# Mutations in an antibody Fv against a bacterial rhodanese domain-containing protein

The target is a bacterial rhodanese domain-containing protein: MQIKQITPPEAKAALDADPSAVYLDVRTEMEFAMGHPTGAINVPIASPDSATGGMRLNPDFLAVAQKVLPKDRPIFCGCQVGQRSQMAAQVLVQAGYTNVANVQGGFGGARDTTGWKAAGLPVSSEAGDDVSYAGLRKKAGL

The starting Fv, numbered sequentially along each chain, is: VH: DVQLKQSGPGLVQPSQSLSITCTVSGFSLTSYAIHWVRQSPGKGLEWLGVISYEGEAKYNAAFISRLTISKDNSKSQVFFKMNSLQANDTGIYYCGRFDERNAYNYWGQGTSVTVSS VL: DIQMTQTTSSLSASLGDRVTISCRASQDIYTNLNWYQQKPDGTVKLLIYYASSLESGVPSRFSGSGSGTDYSLTISNLEQEDIATYFCQQGYTTYGTFGGGTKLEIK

A model of the two together, with the target as the first chain:
């Protein structure tokens, strides 16, 4: 299974060209609240686990995503550096999503890849019910 | 430089206790959890327990009756104590720093423990 | 629990060889797979995280691949210092579990 890779400038161009396209920010709610690509929605793939010092995978990820994202829309999964979003994209494709790409470098960038923020692309801290995880969970009936 | 340094190797008699100190540097114990893992001939690598950055310990159910993990943040030390050792407790005991990737990104050098029969 | 299986417990190869070590999970772990090198003196370091990402300071002759339940560690151009035991570990559940290890020897 090969996940399509896309850069932040390419994702921005695709989002501008297609109003149905979605940037899916799979970072934690705290990361999203501190800044995210303008227009992104937040469905975390994982959350911090204070007991272990690691991450606990979000058991509701797919259930929420399926309620708020149509399966045939272009979806660009982004995280902080592009690694967590690769996993999220794989989960979506296995669930029947047909048009999913991973955003290389994510919001913050990786060593070899410029991220959304460093590329000078639009950033928002909007956290209303239409984009925040809390709001999206509510829409999904959770 | 991130380092975890363990107390030296141990020869332990049956039914005795094992004590290991893991001294950390290059990071704060208030920011990272420290896990304990052992390697034995019969079971390979086995998770034993963790102490969280907030100071709560959790244990593998097989060891909870005889294992205590604690720490002193100001001394940058984590303490591992296991009671009632038997021959099958022979192995190499590690402390490790665990991170957001659910990976052990830094390990102590290991403490060889032999429980003589 | 998720069982991690490394069916090859011991492997011999020549200097300069390309070596592949396999690891299989009992269920999908969605690339949450880490690789560790344990040297003969007992020291352990992280090599690969998220199945294919190289940890800082690890030589580029190491690479990882795989998805679903099947994962591999590849060492290209095998060197003497690569004598070690290699462990996989899944990071999908909170504490993770380890494979049984593959001991690499140079003939």
């Amino acid at each position: 299974m090969q996940i399509k890779q896309i850069t932040p400038p390419e994702a921005k161009a695709a989002l501008d060209a297609d109003p149905s396209a979605v940037y899916l920010d799979v970072r934690t709610e705290m990361e999203f609240a501190m800044g995210h690509p303008t227009g992104a929605i937040n469905v975390p793939i994982a959350s911090p686990d204070s007991a272990t010092g690691g991450m606990r995978l979000n058991p509701d990820f797919l259930a929420v995503a399926q309620k708020v994202l149509p399966k045939d829309r272009p979806i660009f999964c982004g995280c902080q550096v592009g690694q967590r979003s690769q996993m999220a994209a794989q989960v979506l494709v296995q669930a029947g999503y047909t048009n999913v790409a991973n955003v290389q470098g994510g919001f913050g960038g990786a060593r070899d890849t410029t991220g959304w923020k460093a590329a000078g692309l639009p950033v928002s801290s909007e956290a209303g019910d239409d984009v925040s995880y809390a709001g999206l969970r509510k829409k999904a009936g959770l | 430089d991130v380092q975890l340094k363990q107390s030296g190797p141990g020869l332990v008699q049956p039914s005795q206790s094992l004590s290991i100190t893991c001294t950390v540097s290059g990071f704060s114990l208030t920011s990272y959890a420290i896990h304990w893992v052992r390697q034995s001939p019969g079971k390979g690598l086995e998770w034993l327990g963790v102490i969280s950055y907030e100071g709560e310990a959790k244990y593998n159910a097989a060891f909870i009756s005889r294992l205590t993990i604690s720490k002193d943040n100001s001394k940058s030390q984590v303490f591992f104590k296991m009671n009632s050792l038997q021959a099958n407790d022979t192995g190499i005991y590690y402390c490790g720093r665990f991170d957001e990737r659910n990976a052990y990104n830094y390990w102590g050098q290991g403490t060889s423990v032999t429980v003589s029969s | 629990d998720i069982q991690m299986t490394q069916t090859t417990s011991s492997l011999s190869a020549s200097l300069g060889d390309r070596v592949t070590i396999s690891c299989r999970a009992s269920q999908d772990i969605y690339t949450n797979l880490n690789w560790y090198q344990q040297k003969p003196d007992g020291t352990v370091k992280l090599l690969i995280y998220y199945a294919s990402s190289l940890e800082s300071g690890v030589p580029s002759r190491f690479s990882g691949s795989g998805s679903g339940t099947d994962y591999s560690l590849t060492i290209s151009n095998l060197e003497q210092e690569d004598i070690a035991t290699y462990f996989c570990q899944q990071g999908y559940t909170t504490y993770g579990t380890f494979g049984g290890g593959t001991k690499l020897e140079i003939k």

All structures and effects on binding described here are predicted by computation, and none has been measured.

## Around target residues S50 to G53

The first candidate, heavy-chain H35K/S52T with light-chain Y92L, is far less likely to bind than the starting design, by the model. Originally, heavy-chain H35 rests against target T52 and hydrogen-bonds to its backbone, heavy-chain S52 meets target A51, and light-chain Y92 lies against target L57. The mutant cannot be placed reliably on the target, so its contacts are unknown.

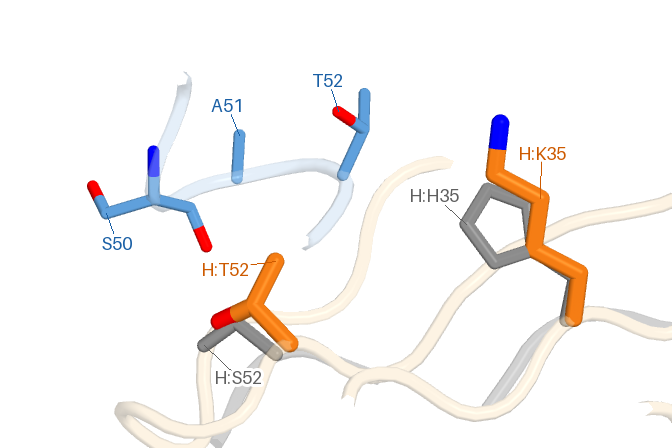
Heavy-chain H35K/S52T overlaid on the earlier pose near target S50, A51 and T52, with old side chains gray, new ones orange and target residues blue. Throughout, dashed lines are the polar contacts of just the one model drawn; the text goes by what most predictions agree on, which may be fewer bonds.

Heavy-chain Y53Q leaves predicted binding about the same and is not kept. The CDR-H2 tyrosine leans on target S50, whereas glutamine only grazes target S50 and G53, which suggests that the ring contributes little.

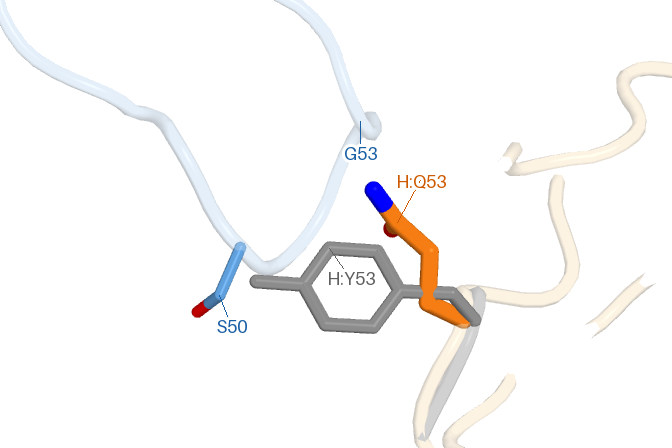
Heavy-chain Y53Q near target S50 and G53, with the old binder overlaid on the new pose.

## The light chain and the target helix

With light-chain N32V, the Fv is expected to be a stronger binder. The CDR-L1 asparagine hardly reaches target M87, while valine settles against it. A small hydrophobic side chain plausibly suits the nonpolar methionine better than an amide does. This becomes the best design so far.

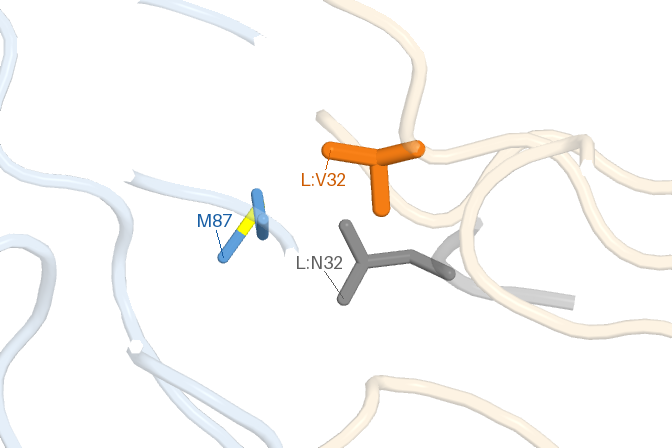
Light-chain N32V beside target M87.

Combining heavy-chain D99E with the reversion light-chain V32N makes little difference to expected binding. Either acid at heavy-chain 99 only skims target G53 and G54, and the restored asparagine sits loosely by target L57 and M87. The contacts do not explain why giving up valine carries no clear cost here. The design with light-chain V32 is retained.

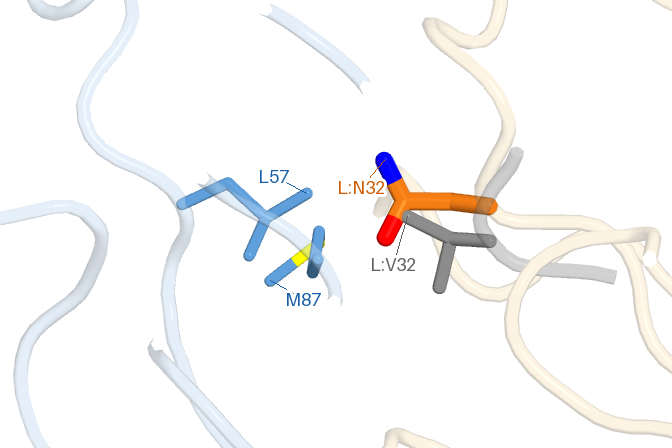
Light-chain V32N beside target L57 and M87.

Heavy-chain S31N with light-chain Y30L/S52L is more likely to bind, by the model. In CDR-L2, light-chain 52 exchanges a hydrogen bond to target Q90 for packing against target M1 and Q90, and heavy-chain R101 now meets target Q83. Light-chain 30 stays at the fringe near target V91, and heavy-chain 31 has no stable contact in either form. Nonpolar burial by light-chain L52 may help, although its effect is not isolated. All three mutations are carried forward.

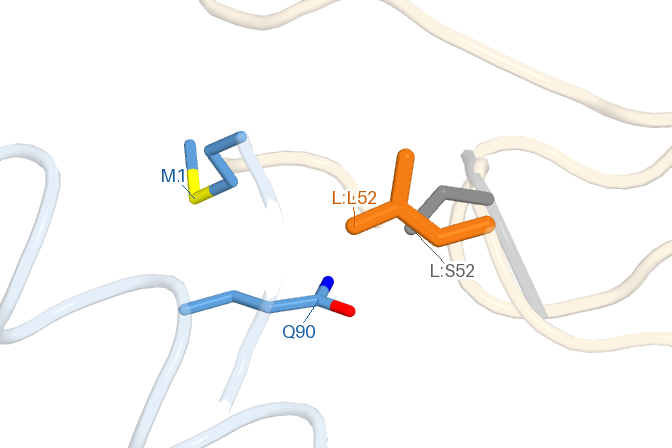
Light-chain S52L with target M1 and Q90.

Light-chain L30Y/L52S/S53K is expected to give a weaker binder than the best design so far. The restored tyrosine lies against target Q90 and V91, but serine gives up the leucine's packing on target M1 and Q90, and lysine loses a faint contact with target Q86. Also lost are the salt bridge from heavy-chain E100 to target R84, the contact of heavy-chain R101 with target Q83, and the hydrogen bond from light-chain T31 to target Q90. The tyrosine apparently cannot offset this wider loosening.

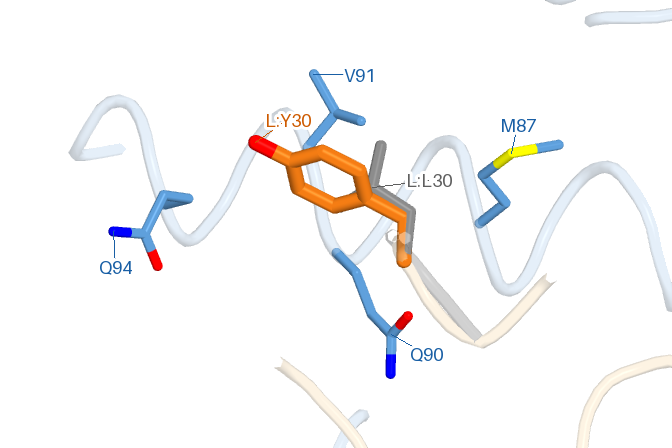
Light-chain L30Y near target M87, Q90, V91 and Q94, with the old binder overlaid on the new pose.

By the model, light-chain Y49L/Y50N makes binding much less likely. Both tyrosines rest on target Q83, and light-chain Y50 also covers target M87. The smaller replacements lose this packing, although the backbone hydrogen bond from light-chain 50 to target Q90 survives. The salt bridge to target R84 and the hydrogen bond from light-chain D28 to target Q94 disappear too, suggesting that one or both rings help seat the helix.

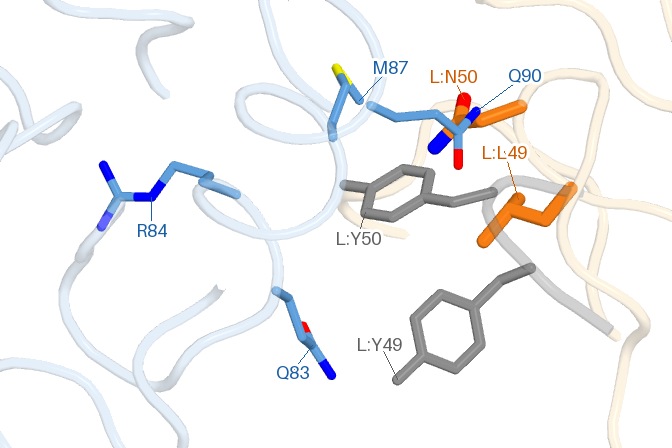
Light-chain Y49L/Y50N with target Q83, R84, M87 and Q90.

The candidate carrying light-chain T31R/Y50H/Y95R is expected to be a far weaker binder. Arginine at light-chain 31 loses the threonine's hydrogen bond and packing with target Q90. Histidine keeps only a trace of the tyrosine's contact with target M87, and light-chain 95 lets go of target T52. Light-chain T94 gains contacts with target D49 and R56, but these seem insufficient when both the helix and the loop lose partners.

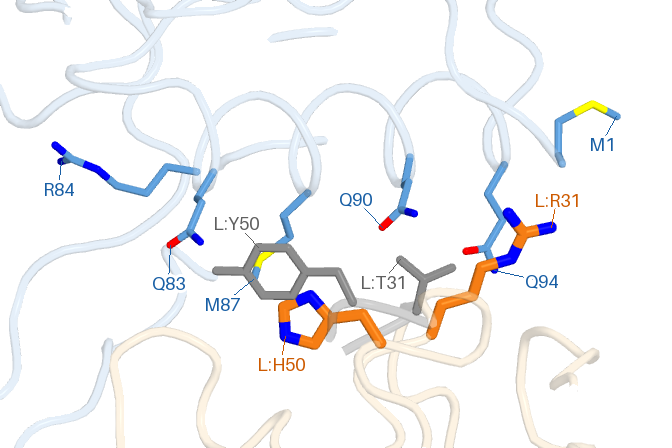
Light-chain T31R/Y50H with target M1, Q83, R84, M87, Q90 and Q94.

## The target loop and strands from D49 to L57

Heavy-chain F98Q is about as likely to bind as the best design so far, by the model, and is not adopted. The CDR-H3 phenylalanine lies over target T52 and G54, which glutamine merely brushes. Other contacts shift in both directions and may balance out: heavy-chain A33 reaches target T52, for example, while light-chain D28 loses its hydrogen bond to target Q94.

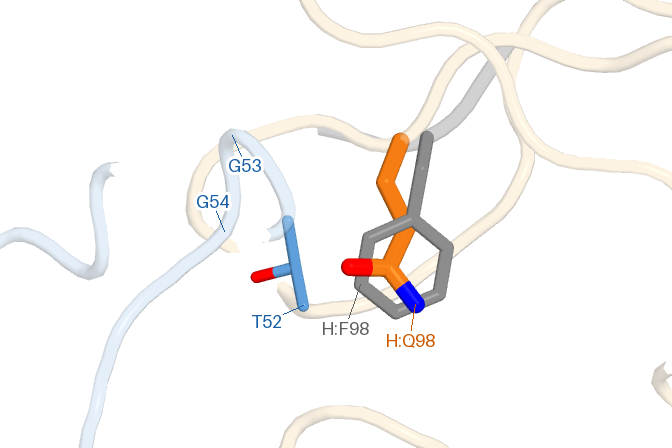
Heavy-chain F98Q beside target T52, G53 and G54.

For heavy-chain H35L/D99Y, the expectation is a much weaker binder. No dependable bound arrangement emerges, so any explanation is tentative. Leucine's side chain cannot reproduce the histidine's hydrogen bond to the backbone of target T52, and tyrosine adds bulk where aspartate only skirted target G53 and G54.

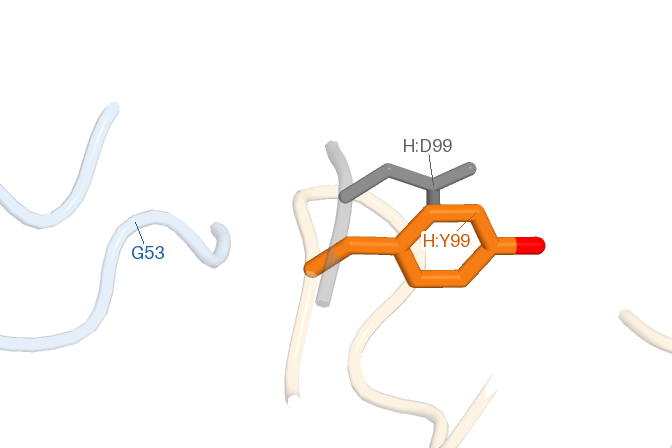
Heavy-chain D99Y near target G53.

Light-chain Y92R/T94V raises the modelled likelihood of binding. In CDR-L3, the threonine only grazes target D49 and T52, whereas valine fits against both and against target R56. Arginine retains little of the tyrosine's contact with target L57, and light-chain Y49 eases away from target Q83. Exchanging threonine's hydroxyl for a methyl may allow a closer fit, but the two mutations are not tested apart. Both enter the best design so far.

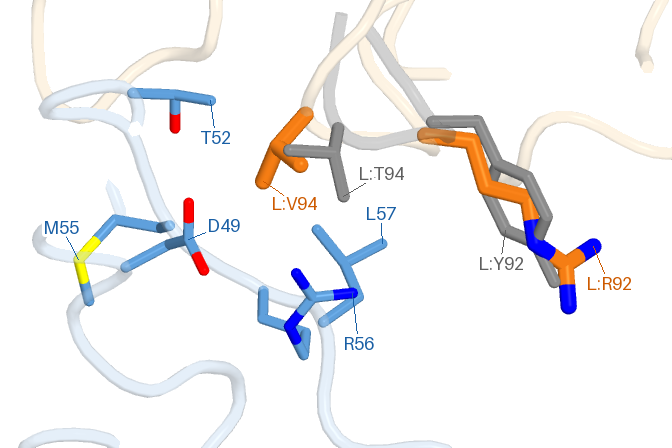
Light-chain Y92R/T94V with target D49, T52, M55, R56 and L57.

Heavy-chain S52R/Y53K together with light-chain G91N is far less likely to bind, by the model. Arginine keeps the contact with target A51 and adds packing and a backbone hydrogen bond at target S50. However, lysine loses the tyrosine's hold on target S50, and asparagine finds no stable partner where glycine was near target L57. Heavy-chain K58 also leaves target A51, and light-chain V94 leaves target D49, so the new side chains may disturb how the loop is seated.

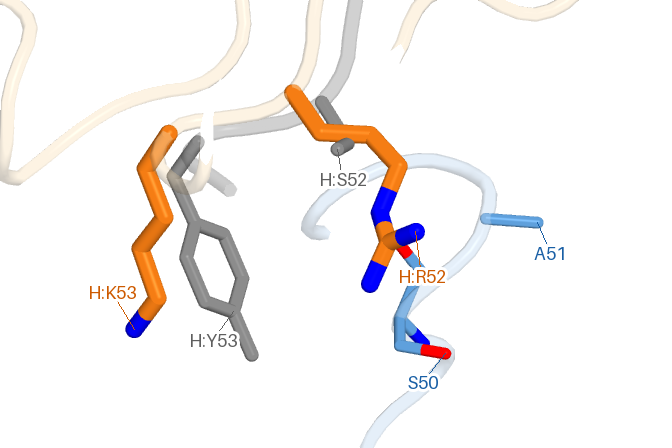
Heavy-chain S52R/Y53K beside target S50 and A51.

## Across the loop and the helix

Heavy-chain F98I with light-chain V32D/L52F is expected to bind more weakly. Each new side chain keeps its predecessor's partners: target T52 and G54 for isoleucine, target M87 for aspartate, and target M1 and Q90 for phenylalanine. A charge against methionine may be costly to desolvate. Hydrogen bonds to target Q94 also rearrange, with light-chain T31 replacing light-chain D28 and G68, so the cause remains uncertain.

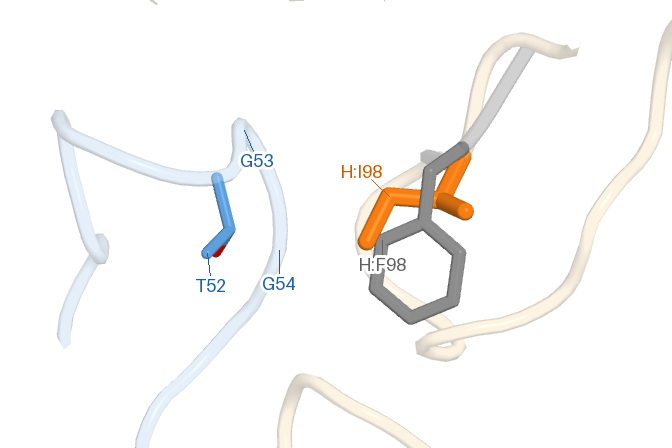
Heavy-chain F98I with target T52, G53 and G54.

Predicted binding is essentially unchanged by heavy-chain S52H, which is not carried forward. Histidine preserves the serine's contact with target A51, and also touches target S50 and hydrogen-bonds to its backbone. Losses elsewhere may cancel this gain, as heavy-chain Y53 moves from target S50 to target G53 and light-chain D28 no longer bonds to target Q94.

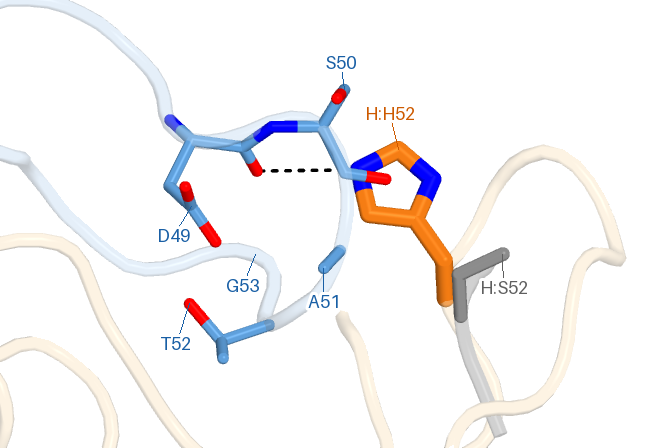
Heavy-chain S52H beside target residues D49 to G53.

Pairing heavy-chain H35Y with light-chain D28G yields a candidate that is less likely to bind, by the model. Tyrosine still hydrogen-bonds to the backbone of target T52 but lacks the histidine's packing there. Glycine removes the aspartate's hydrogen bond to target Q94, and the bond from the light-chain G68 backbone to that residue goes as well. Either site could account for the decline.

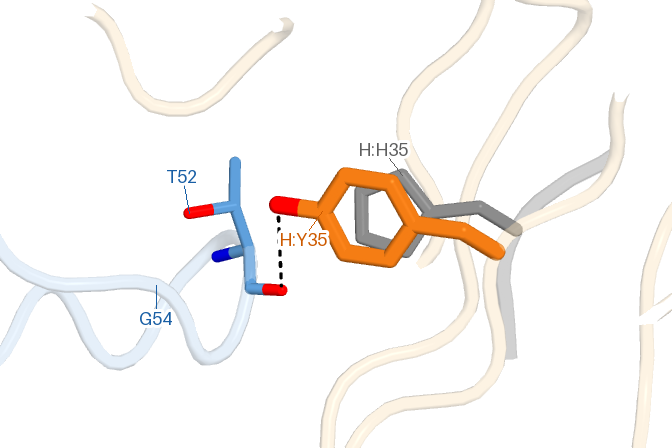
Heavy-chain H35Y near target T52 and G54.

With light-chain S53G/R92G, a weaker binder is expected. The serine's faint contact with target Q86 vanishes, while light-chain 92 remains only marginally in touch with target L57. These small changes do not explain the result, though the glycines may make the loops more flexible.

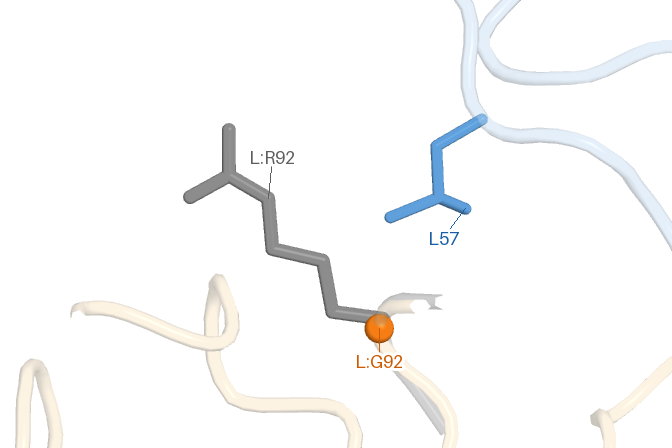
Light-chain R92G beside target L57.

Light-chain Y49R/L52V/G91F sharply lowers the modelled likelihood of binding. None of the new residues holds a stable contact, so the leucine's packing against target M1 and Q90 is lost, along with slight contacts at target Q83 and L57. Heavy-chain K58 and E100 also part from target A51 and M55, respectively, suggesting that the whole Fv shifts.

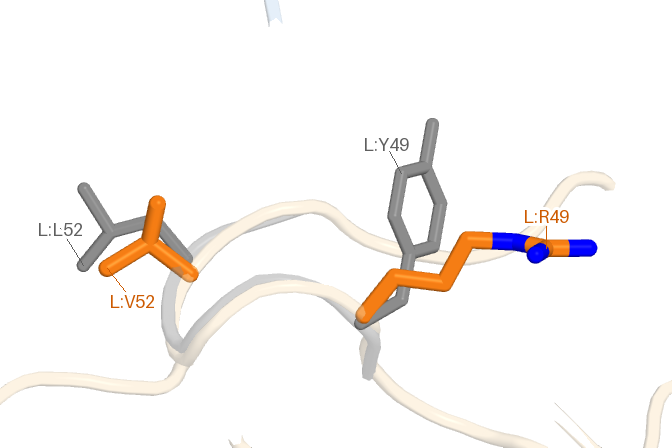
Light-chain Y49R/L52V, with the old binder overlaid on the new pose and no target residue close enough to be drawn.

## The whole interface

The best design overall carries heavy-chain S31N and light-chain Y30L/N32V/S52L/Y92R/T94V. It is expected to be a far stronger binder than the starting Fv, and its interface is predicted with confidence.

Its sequence is: VH: DVQLKQSGPGLVQPSQSLSITCTVSGFSLTNYAIHWVRQSPGKGLEWLGVISYEGEAKYNAAFISRLTISKDNSKSQVFFKMNSLQANDTGIYYCGRFDERNAYNYWGQGTSVTVSS VL: DIQMTQTTSSLSASLGDRVTISCRASQDILTVLNWYQQKPDGTVKLLIYYALSLESGVPSRFSGSGSGTDYSLTISNLEQEDIATYFCQQGRTVYGTFGGGTKLEIK

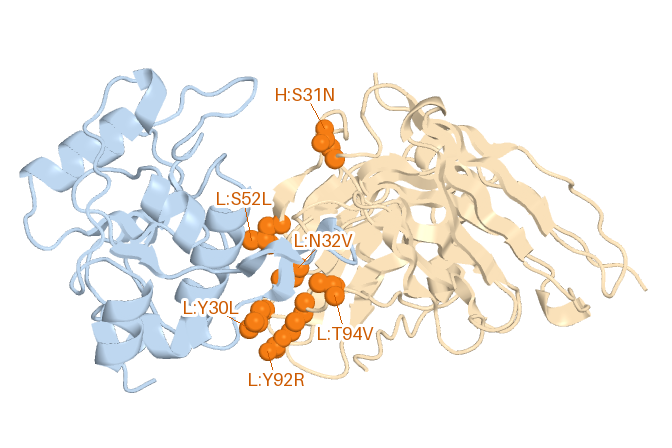
The final complex, with the target pale blue, the binder pale orange and side chains that differ from the start as orange spheres.

The predictions favor a binder that holds both the target's D49 to L57 segment and its Q83 to Q94 helix. At the first site, heavy-chain H35 and N102 offer hydrogen bonds to the backbone of target T52 and M55, while the compact light-chain V94 and aromatic light-chain Y95 lie against target T52. Every candidate replacing heavy-chain H35 fares worse, though each carries other mutations too. Nearby positions are more tolerant, since heavy-chain S52H, Y53Q and F98Q each change little alone.

Along the helix, the predictions favor nonpolar side chains beside the methionines: light-chain V32 and the ring of light-chain Y50 at target M87, and light-chain L52 at target M1 and Q90. Small polar residues, light-chain T31 and D28, supply hydrogen bonds to target Q90 and Q94. Only light-chain N32V shows a predicted gain in isolation, and even its reversal is neutral alongside heavy-chain D99E.

The predictions disfavor combinations that remove the light-chain Y50 ring, enlarge light-chain G91, introduce glycines into the light-chain loops, or put several long, positively charged side chains into the interface at once. These cautions apply to groups of mutations rather than to any single one. Overall, the favored designs add modest hydrophobic packing while keeping the existing hydrogen bonds to both the loop and the helix.